The target is the putative HNH nuclease YajD from Bacteroidales.

Target sequence: MKARNKQYTELLNCTRWRNLRNTYLVSQPLCERCLQQGKTTPATEVHHIQPLENYINTPERMKALAYDPSNLQALCHACHVQVHIELKSKSKKATKERNKQLTELFVKKFFT

Starting binder sequence: MSLLEEYERIVDENPLLSPKEKKLLKNAFKRMAKYQEGKPPEERLKEVLAVLESFMRIVRKIEEDGDFFPAE

All structures and binding outcomes here came from computed predictions of the interface, and none was measured.

With K39Y, V51I and D65S installed, the starting binder was predicted to become a far inferior one. Its third helix had set V51 against the target's L30 and P42, while D65 formed a salt bridge with the target's R18; loop residue K39 had no lasting contact. Serine cannot keep that charge pair, and isoleucine adds bulk. Either might have mattered, but the variant could not be placed reliably on the target.

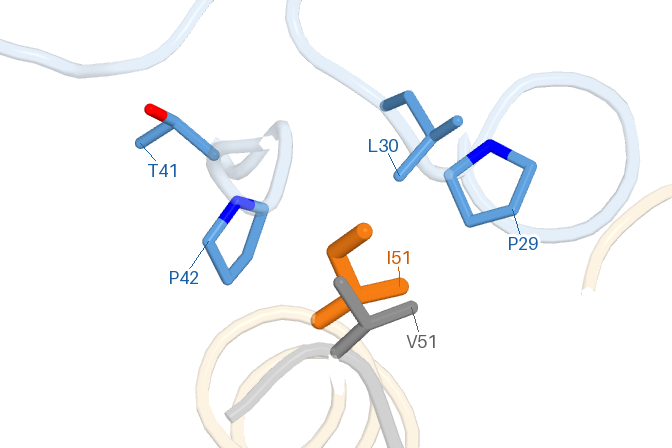
V51I overlaid on the earlier design's pose near the target's L30 and P42, with the old side chain gray, the new one orange and target residues blue. In every panel, a dashed line is a polar contact in that particular model; only those that persist from model to model count as bonds in the text.

R31T, E47A, D65E and D67E were evaluated together, and the predicted effect on binding was strongly unfavorable. The binder's R31 and E47 had hydrogen-bonded to the target's Q28 and T40, and both aspartates had paired with its R18. Threonine has much less reach than arginine, alanine's side chain cannot hydrogen-bond, and the glutamates moved their charges outward. No dependable pose emerged to show which change counted.

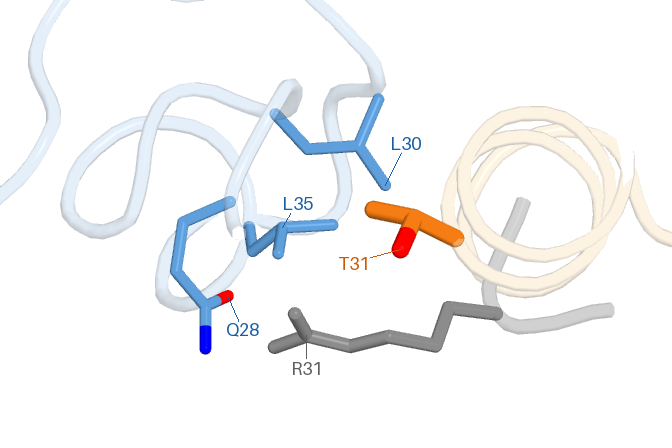
R31T overlaid on the earlier pose, with the target's Q28, L30 and L35.

Next came L4E, E47D and F69P, and predicted affinity worsened sharply. L4, in the binder's first helix, had made no steady contact. E47D shortened the partner of the target's T40, and F69P removed an aromatic ring from the target's T23 and V26. The binding arrangement became uncertain, leaving the cause open.

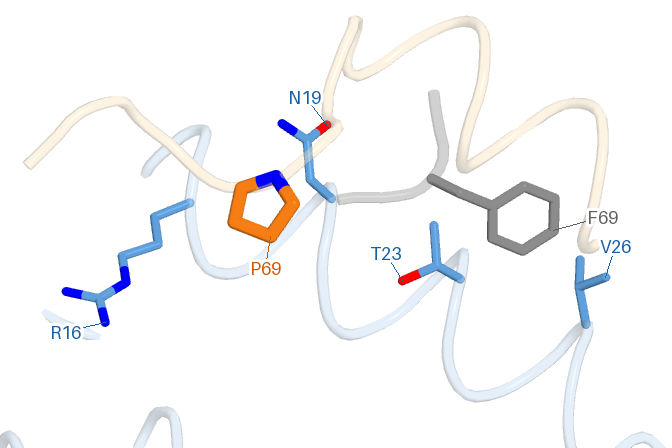
F69P overlaid on the earlier pose, beside the target's T23 and V26.

Y35H, E47N, F55N and I58M together greatly impaired modelled binding, and gave no trustworthy pose. The binder's Y35 had lain against the target's L35, G38 and T40, with E47 also bonding to T40. F55 had covered the target's V26 and P29, and I58 its N22, L25 and V26. Small, polar asparagine was plausibly a poor substitute for phenylalanine on that nonpolar patch, although no edit was tested alone.

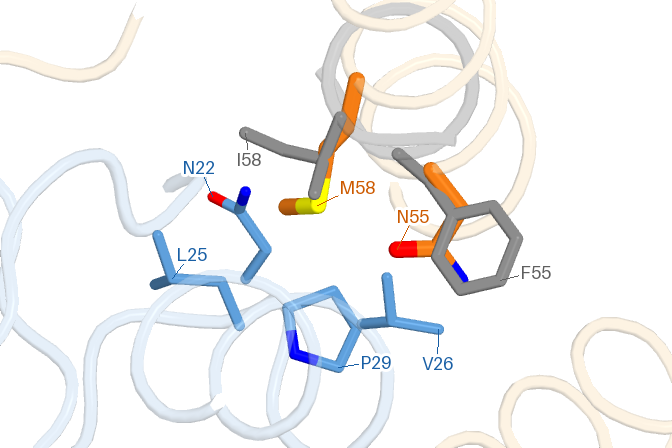
I58M and F55N with the target's N22, L25, V26 and P29.

With L24V and R31F in its second helix, the binder was expected to be much weaker. L24 had rested on the target's V26 and S27, which the shorter valine might struggle to reach. Phenylalanine could not replace the hydrogen bond from R31 to the target's Q28. Both explanations remained inferences, since the new pose was unresolved.

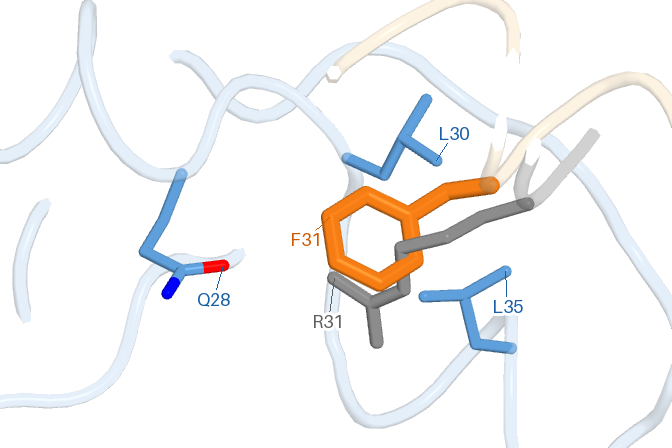
R31F overlaid on the earlier pose, with the target's Q28, L30 and L35.

The predicted verdict on R31K, Y35H and P70G was favorable. The binder's K31 gave up arginine's hydrogen bond to the target's Q28 and instead lay against its L30, a contact suited to lysine's hydrocarbon stem. H35 kept the target's G38 and T40 but lost its L35. G70 no longer touched the target's T23 as proline had, and the binder's D67 lost the target's R18 and N19. These mostly lost contacts did not readily explain the gain, but they suggested that those interactions were dispensable. All three edits were carried forward in the best design so far.

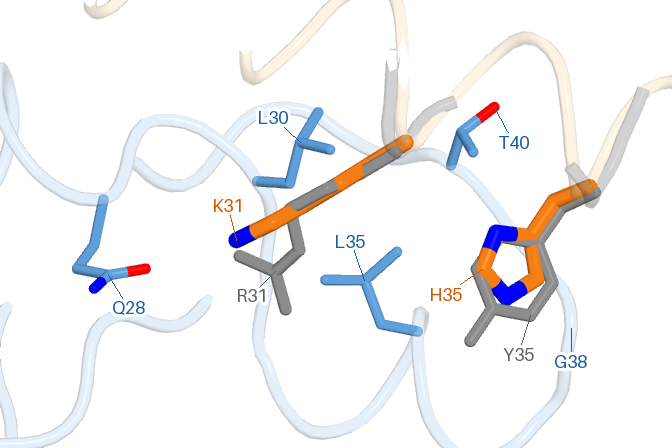
Y35H and R31K with the target's Q28, L30, L35, G38 and T40.

E47R and R57L followed, and computed affinity fell steeply, with no reliable pose. Both sat in the binder's third helix, where E47 had hydrogen-bonded to the target's T40 and R57 had no steady partner. Arginine at 47 reversed the charge and replaced a hydrogen-bond acceptor with a donor, which may have suited that site poorly.

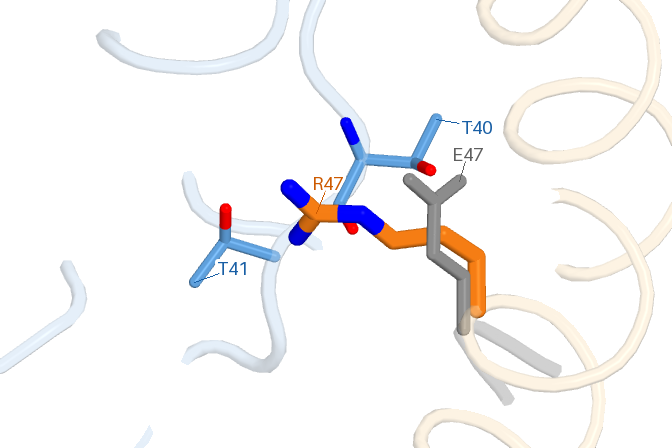
E47R overlaid on the earlier pose, near the target's T40 and T41.

M32Q, S54F, I62Y and F69H were predicted to impair binding severely. The binder's M32 had touched the target's L30 and T40, S54 its P42, I62 its N22, T23 and V26, and F69 its T23 and V26. The variant made positions 32 and 69 more polar and put large rings at 54 and 62. Crowding or weaker nonpolar packing could have been responsible, but no credible pose distinguished them.

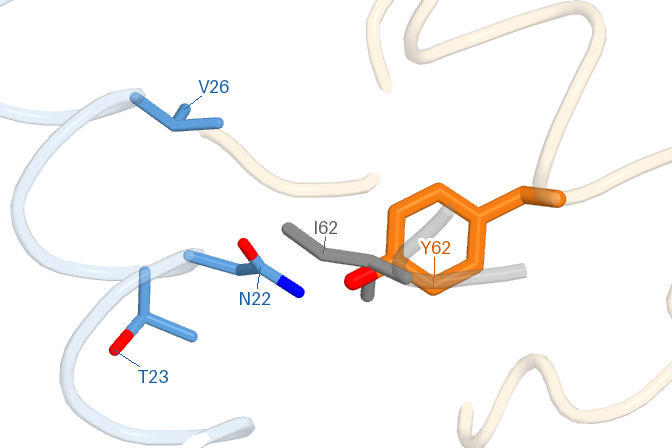
I62Y overlaid on the earlier pose, with the target's N22, T23 and V26.

With E21M, F55H, M56I and K61G installed, the model indicated a far inferior binder of uncertain placement. The binder's E21 had only grazed the target's V26, and M56 had no stable contact. K61G removed a positive charge near the target's R21, but glycine tends to destabilize helices. F55H again put a more polar group at the position facing the target's V26 and P29.

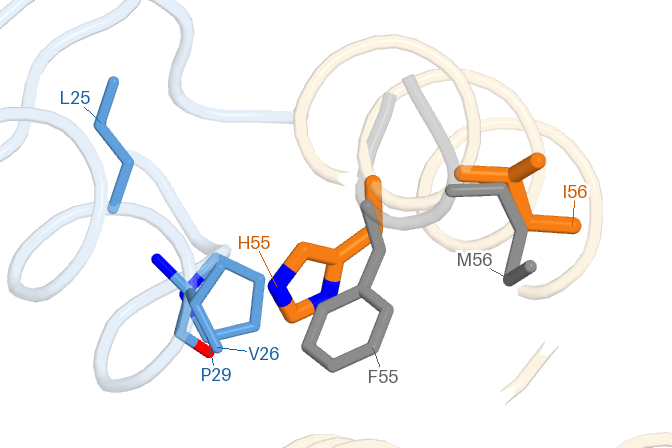
F55H and M56I with the target's L25, V26 and P29.

R9E, E47D, V48A and F55H were assessed together, and the computed call was unfavorable. Binder positions 9 and 48 stayed clear of the target, D47 kept the bond to the target's T40, and H55 still met its V26 and P29. However, the pose shifted. The binder's K31 gained a hydrogen bond to the backbone of the target's S27, Q36 gained one to its T40, and H35 reached its L35. Meanwhile, binder L24 lost target S27, and A28 and K31 lost target L30. The added hydrogen bonds apparently did not compensate for the altered packing.

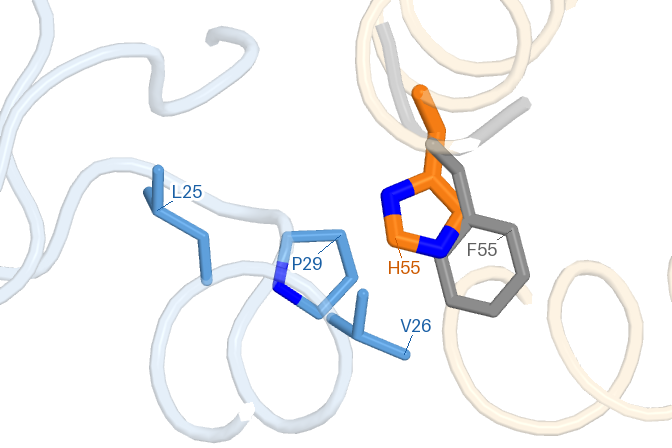
F55H with the target's L25, V26 and P29.

Then came N27R, Q36S, S54N and F69P, and predicted affinity improved. In the binder's third helix, N54 retained serine's contact with the target's P42 and added a hydrogen bond to the backbone of its A43. The longer reach of the amide offered a plausible reason for the gain, though it was not isolated. Position 27 had no steady contact before or after, and S36 lost a faint touch on the target's T40. P69 gave up the target's T23 and V26, and I62 also lost T23, so that packing was evidently not essential here. This variant became the best design so far.

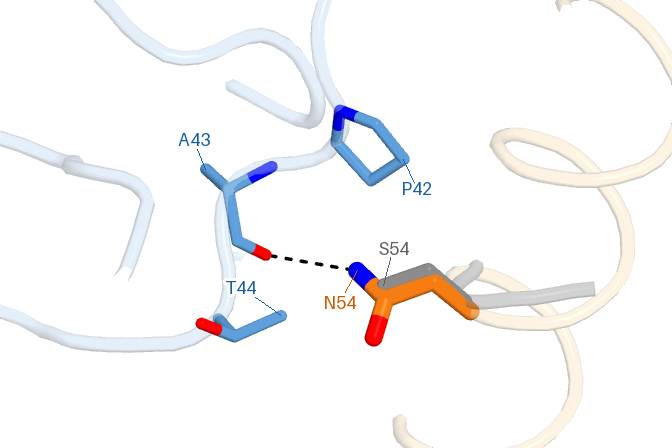
S54N with the target's P42, A43 and T44.

M32I, E47V, V59L and I62T cut expected binding drastically and left no convincing pose. M32 had lain on the target's L30 and T40, E47 had bonded to its T40, V59 had skimmed its V26, and I62 had covered its N22 and V26. Three replacements were beta-branched, a shape less comfortable in helices than methionine or glutamate, and threonine offered less nonpolar surface than isoleucine. Either effect might have contributed.

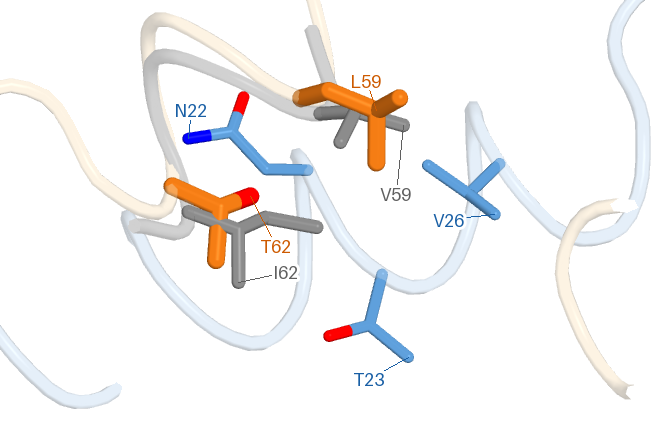
I62T and V59L overlaid on the earlier pose, with the target's N22, T23 and V26.

With K31R, K46R and F55H installed, the binder was predicted to be inferior. R31 recovered the hydrogen bond to the target's Q28 but surrendered lysine's packing on its L30 and L35. Position 46 remained out of contact. H55 only brushed the target's V26 and no longer met P29, and the binder's V51 lost the target's P42. Once more, a hydrogen bond seemed a poor exchange for nonpolar contact.

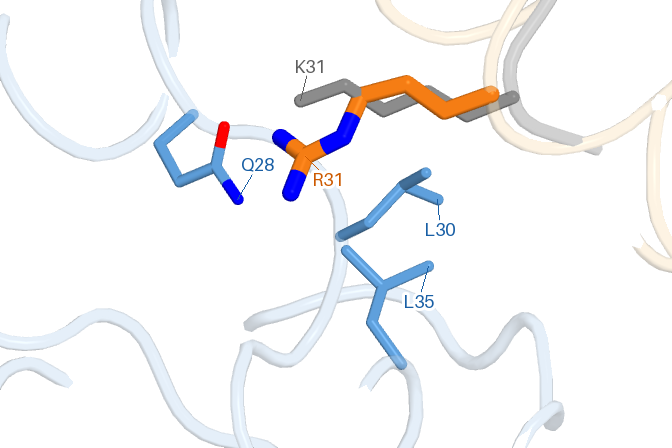
K31R with the target's Q28, L30 and L35.

L3V and F68A were evaluated as a pair, and the predicted effect was favorable. Both reduced a hydrophobic side chain, one in the binder's first helix and one in its terminal loop. Neither position touched the target steadily before or after, so the contacts did not explain the improvement. Both edits joined the best design so far.

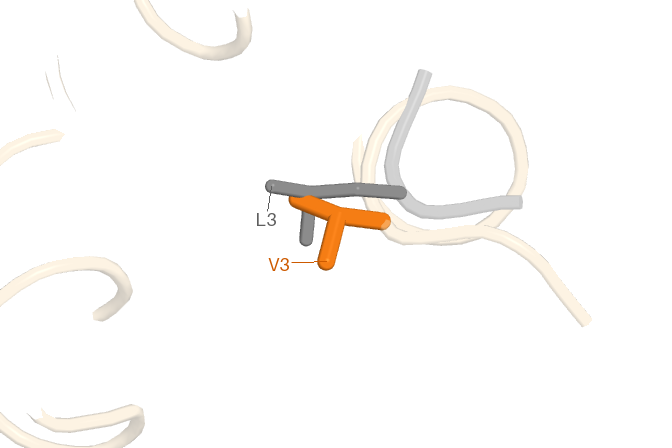
L3V, with no target residue near enough to be drawn.

L24K, R27K, A28T and N54G came next, and modelled affinity worsened greatly, with the pose unresolved. Binder position 27 had barely reached the target's S27. The other edits put a charge where L24 had met the target's V26 and S27, enlarged A28 where it fitted against the target's P29 and L30, and removed the side chain that bonded to the target's A43 backbone. Any of these could have disrupted the fit.

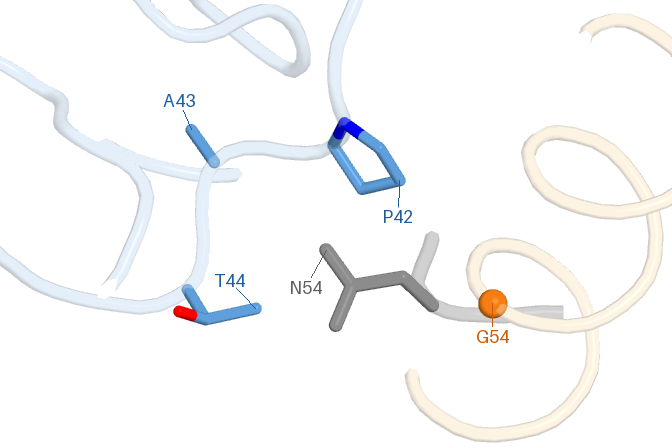
N54G overlaid on the earlier pose, with the target's P42, A43 and T44.

E47D, V51I and E72V were predicted to impair binding. D47 hydrogen-bonded to the target's T40, which E47 by now scarcely touched, and I51 added the target's T41 to valine's contacts with L30 and P42. The binder's terminal position 72 stayed unengaged. On its second helix, however, L24 lost the target's V26 and S27, and K31 lost its L30. The local gains may have cost packing on the neighboring helix.

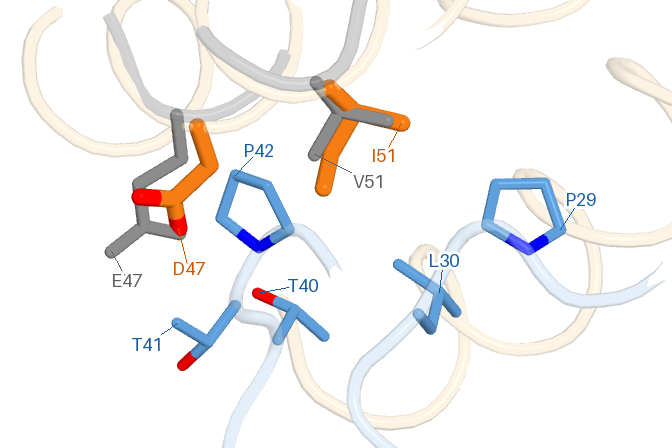
V51I and E47D with the target's L30, T40, T41 and P42.

With R27N, H35Y, S36Q and N54S restoring four starting residues, the binder was expected to be weaker. Y35 regained the target's L35 and Q36 grazed its T40, while N27 lost arginine's slight touch on the target's S27. S54 still met the target's P42 but lacked the backbone bond to A43. This supported a role for N54 without proving it.

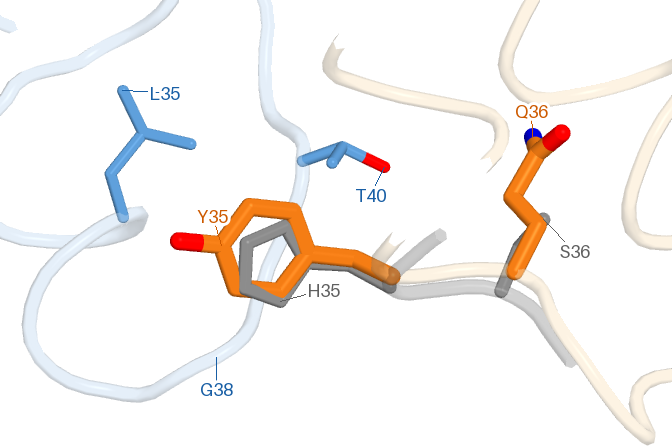
H35Y and S36Q with the target's L35, G38 and T40.

The best design overall therefore carried L3V, N27R, R31K, Y35H, Q36S, S54N, F68A, F69P and P70G. It was predicted to bind far better than the starting design, with a confidently modelled interface.

Final binder sequence: MSVLEEYERIVDENPLLSPKEKKLLKRAFKKMAKHSEGKPPEERLKEVLAVLENFMRIVRKIEEDGDAPGAE

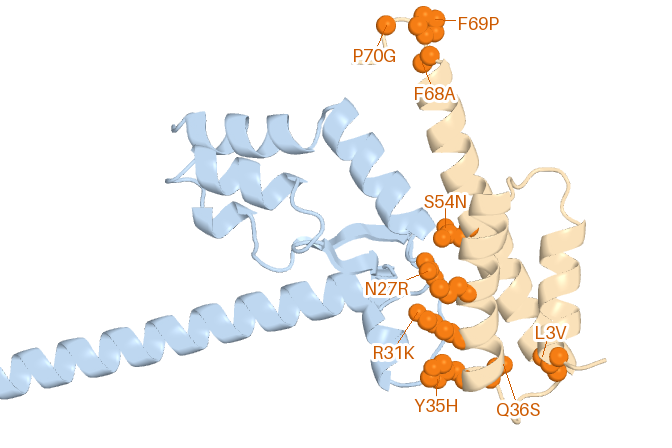
The final complex, with the target pale blue, the binder pale orange and side chains that differ from the start shown as orange spheres.

The predictions favored two binder helices covering the target's largely nonpolar surface around V26, P29, L30 and P42. On the second helix, that meant leucine at 24, a small alanine at 28, and lysine at 31 and methionine at 32 against the target's L30, with histidine at 35 beside its G38 and T40. On the third, it meant valine at 51, phenylalanine at 55, isoleucines at 58 and 62, and asparagine at 54 to reach the target's A43 backbone. Because edits came in groups, these preferences remained inferences.

The predictions argued against polar replacements for the binder's F55, bulky rings at 54 and 62, and hydrogen bonds gained at the expense of packing on the target's V26 and L30. Every variant that changed E47 also fared worse, despite its weak final contact. Salt bridges to the target's R18 and contacts from the binder's terminal loop appeared dispensable, and the binder's K61 remained near the like-charged target R21, a possible repulsion never tested alone.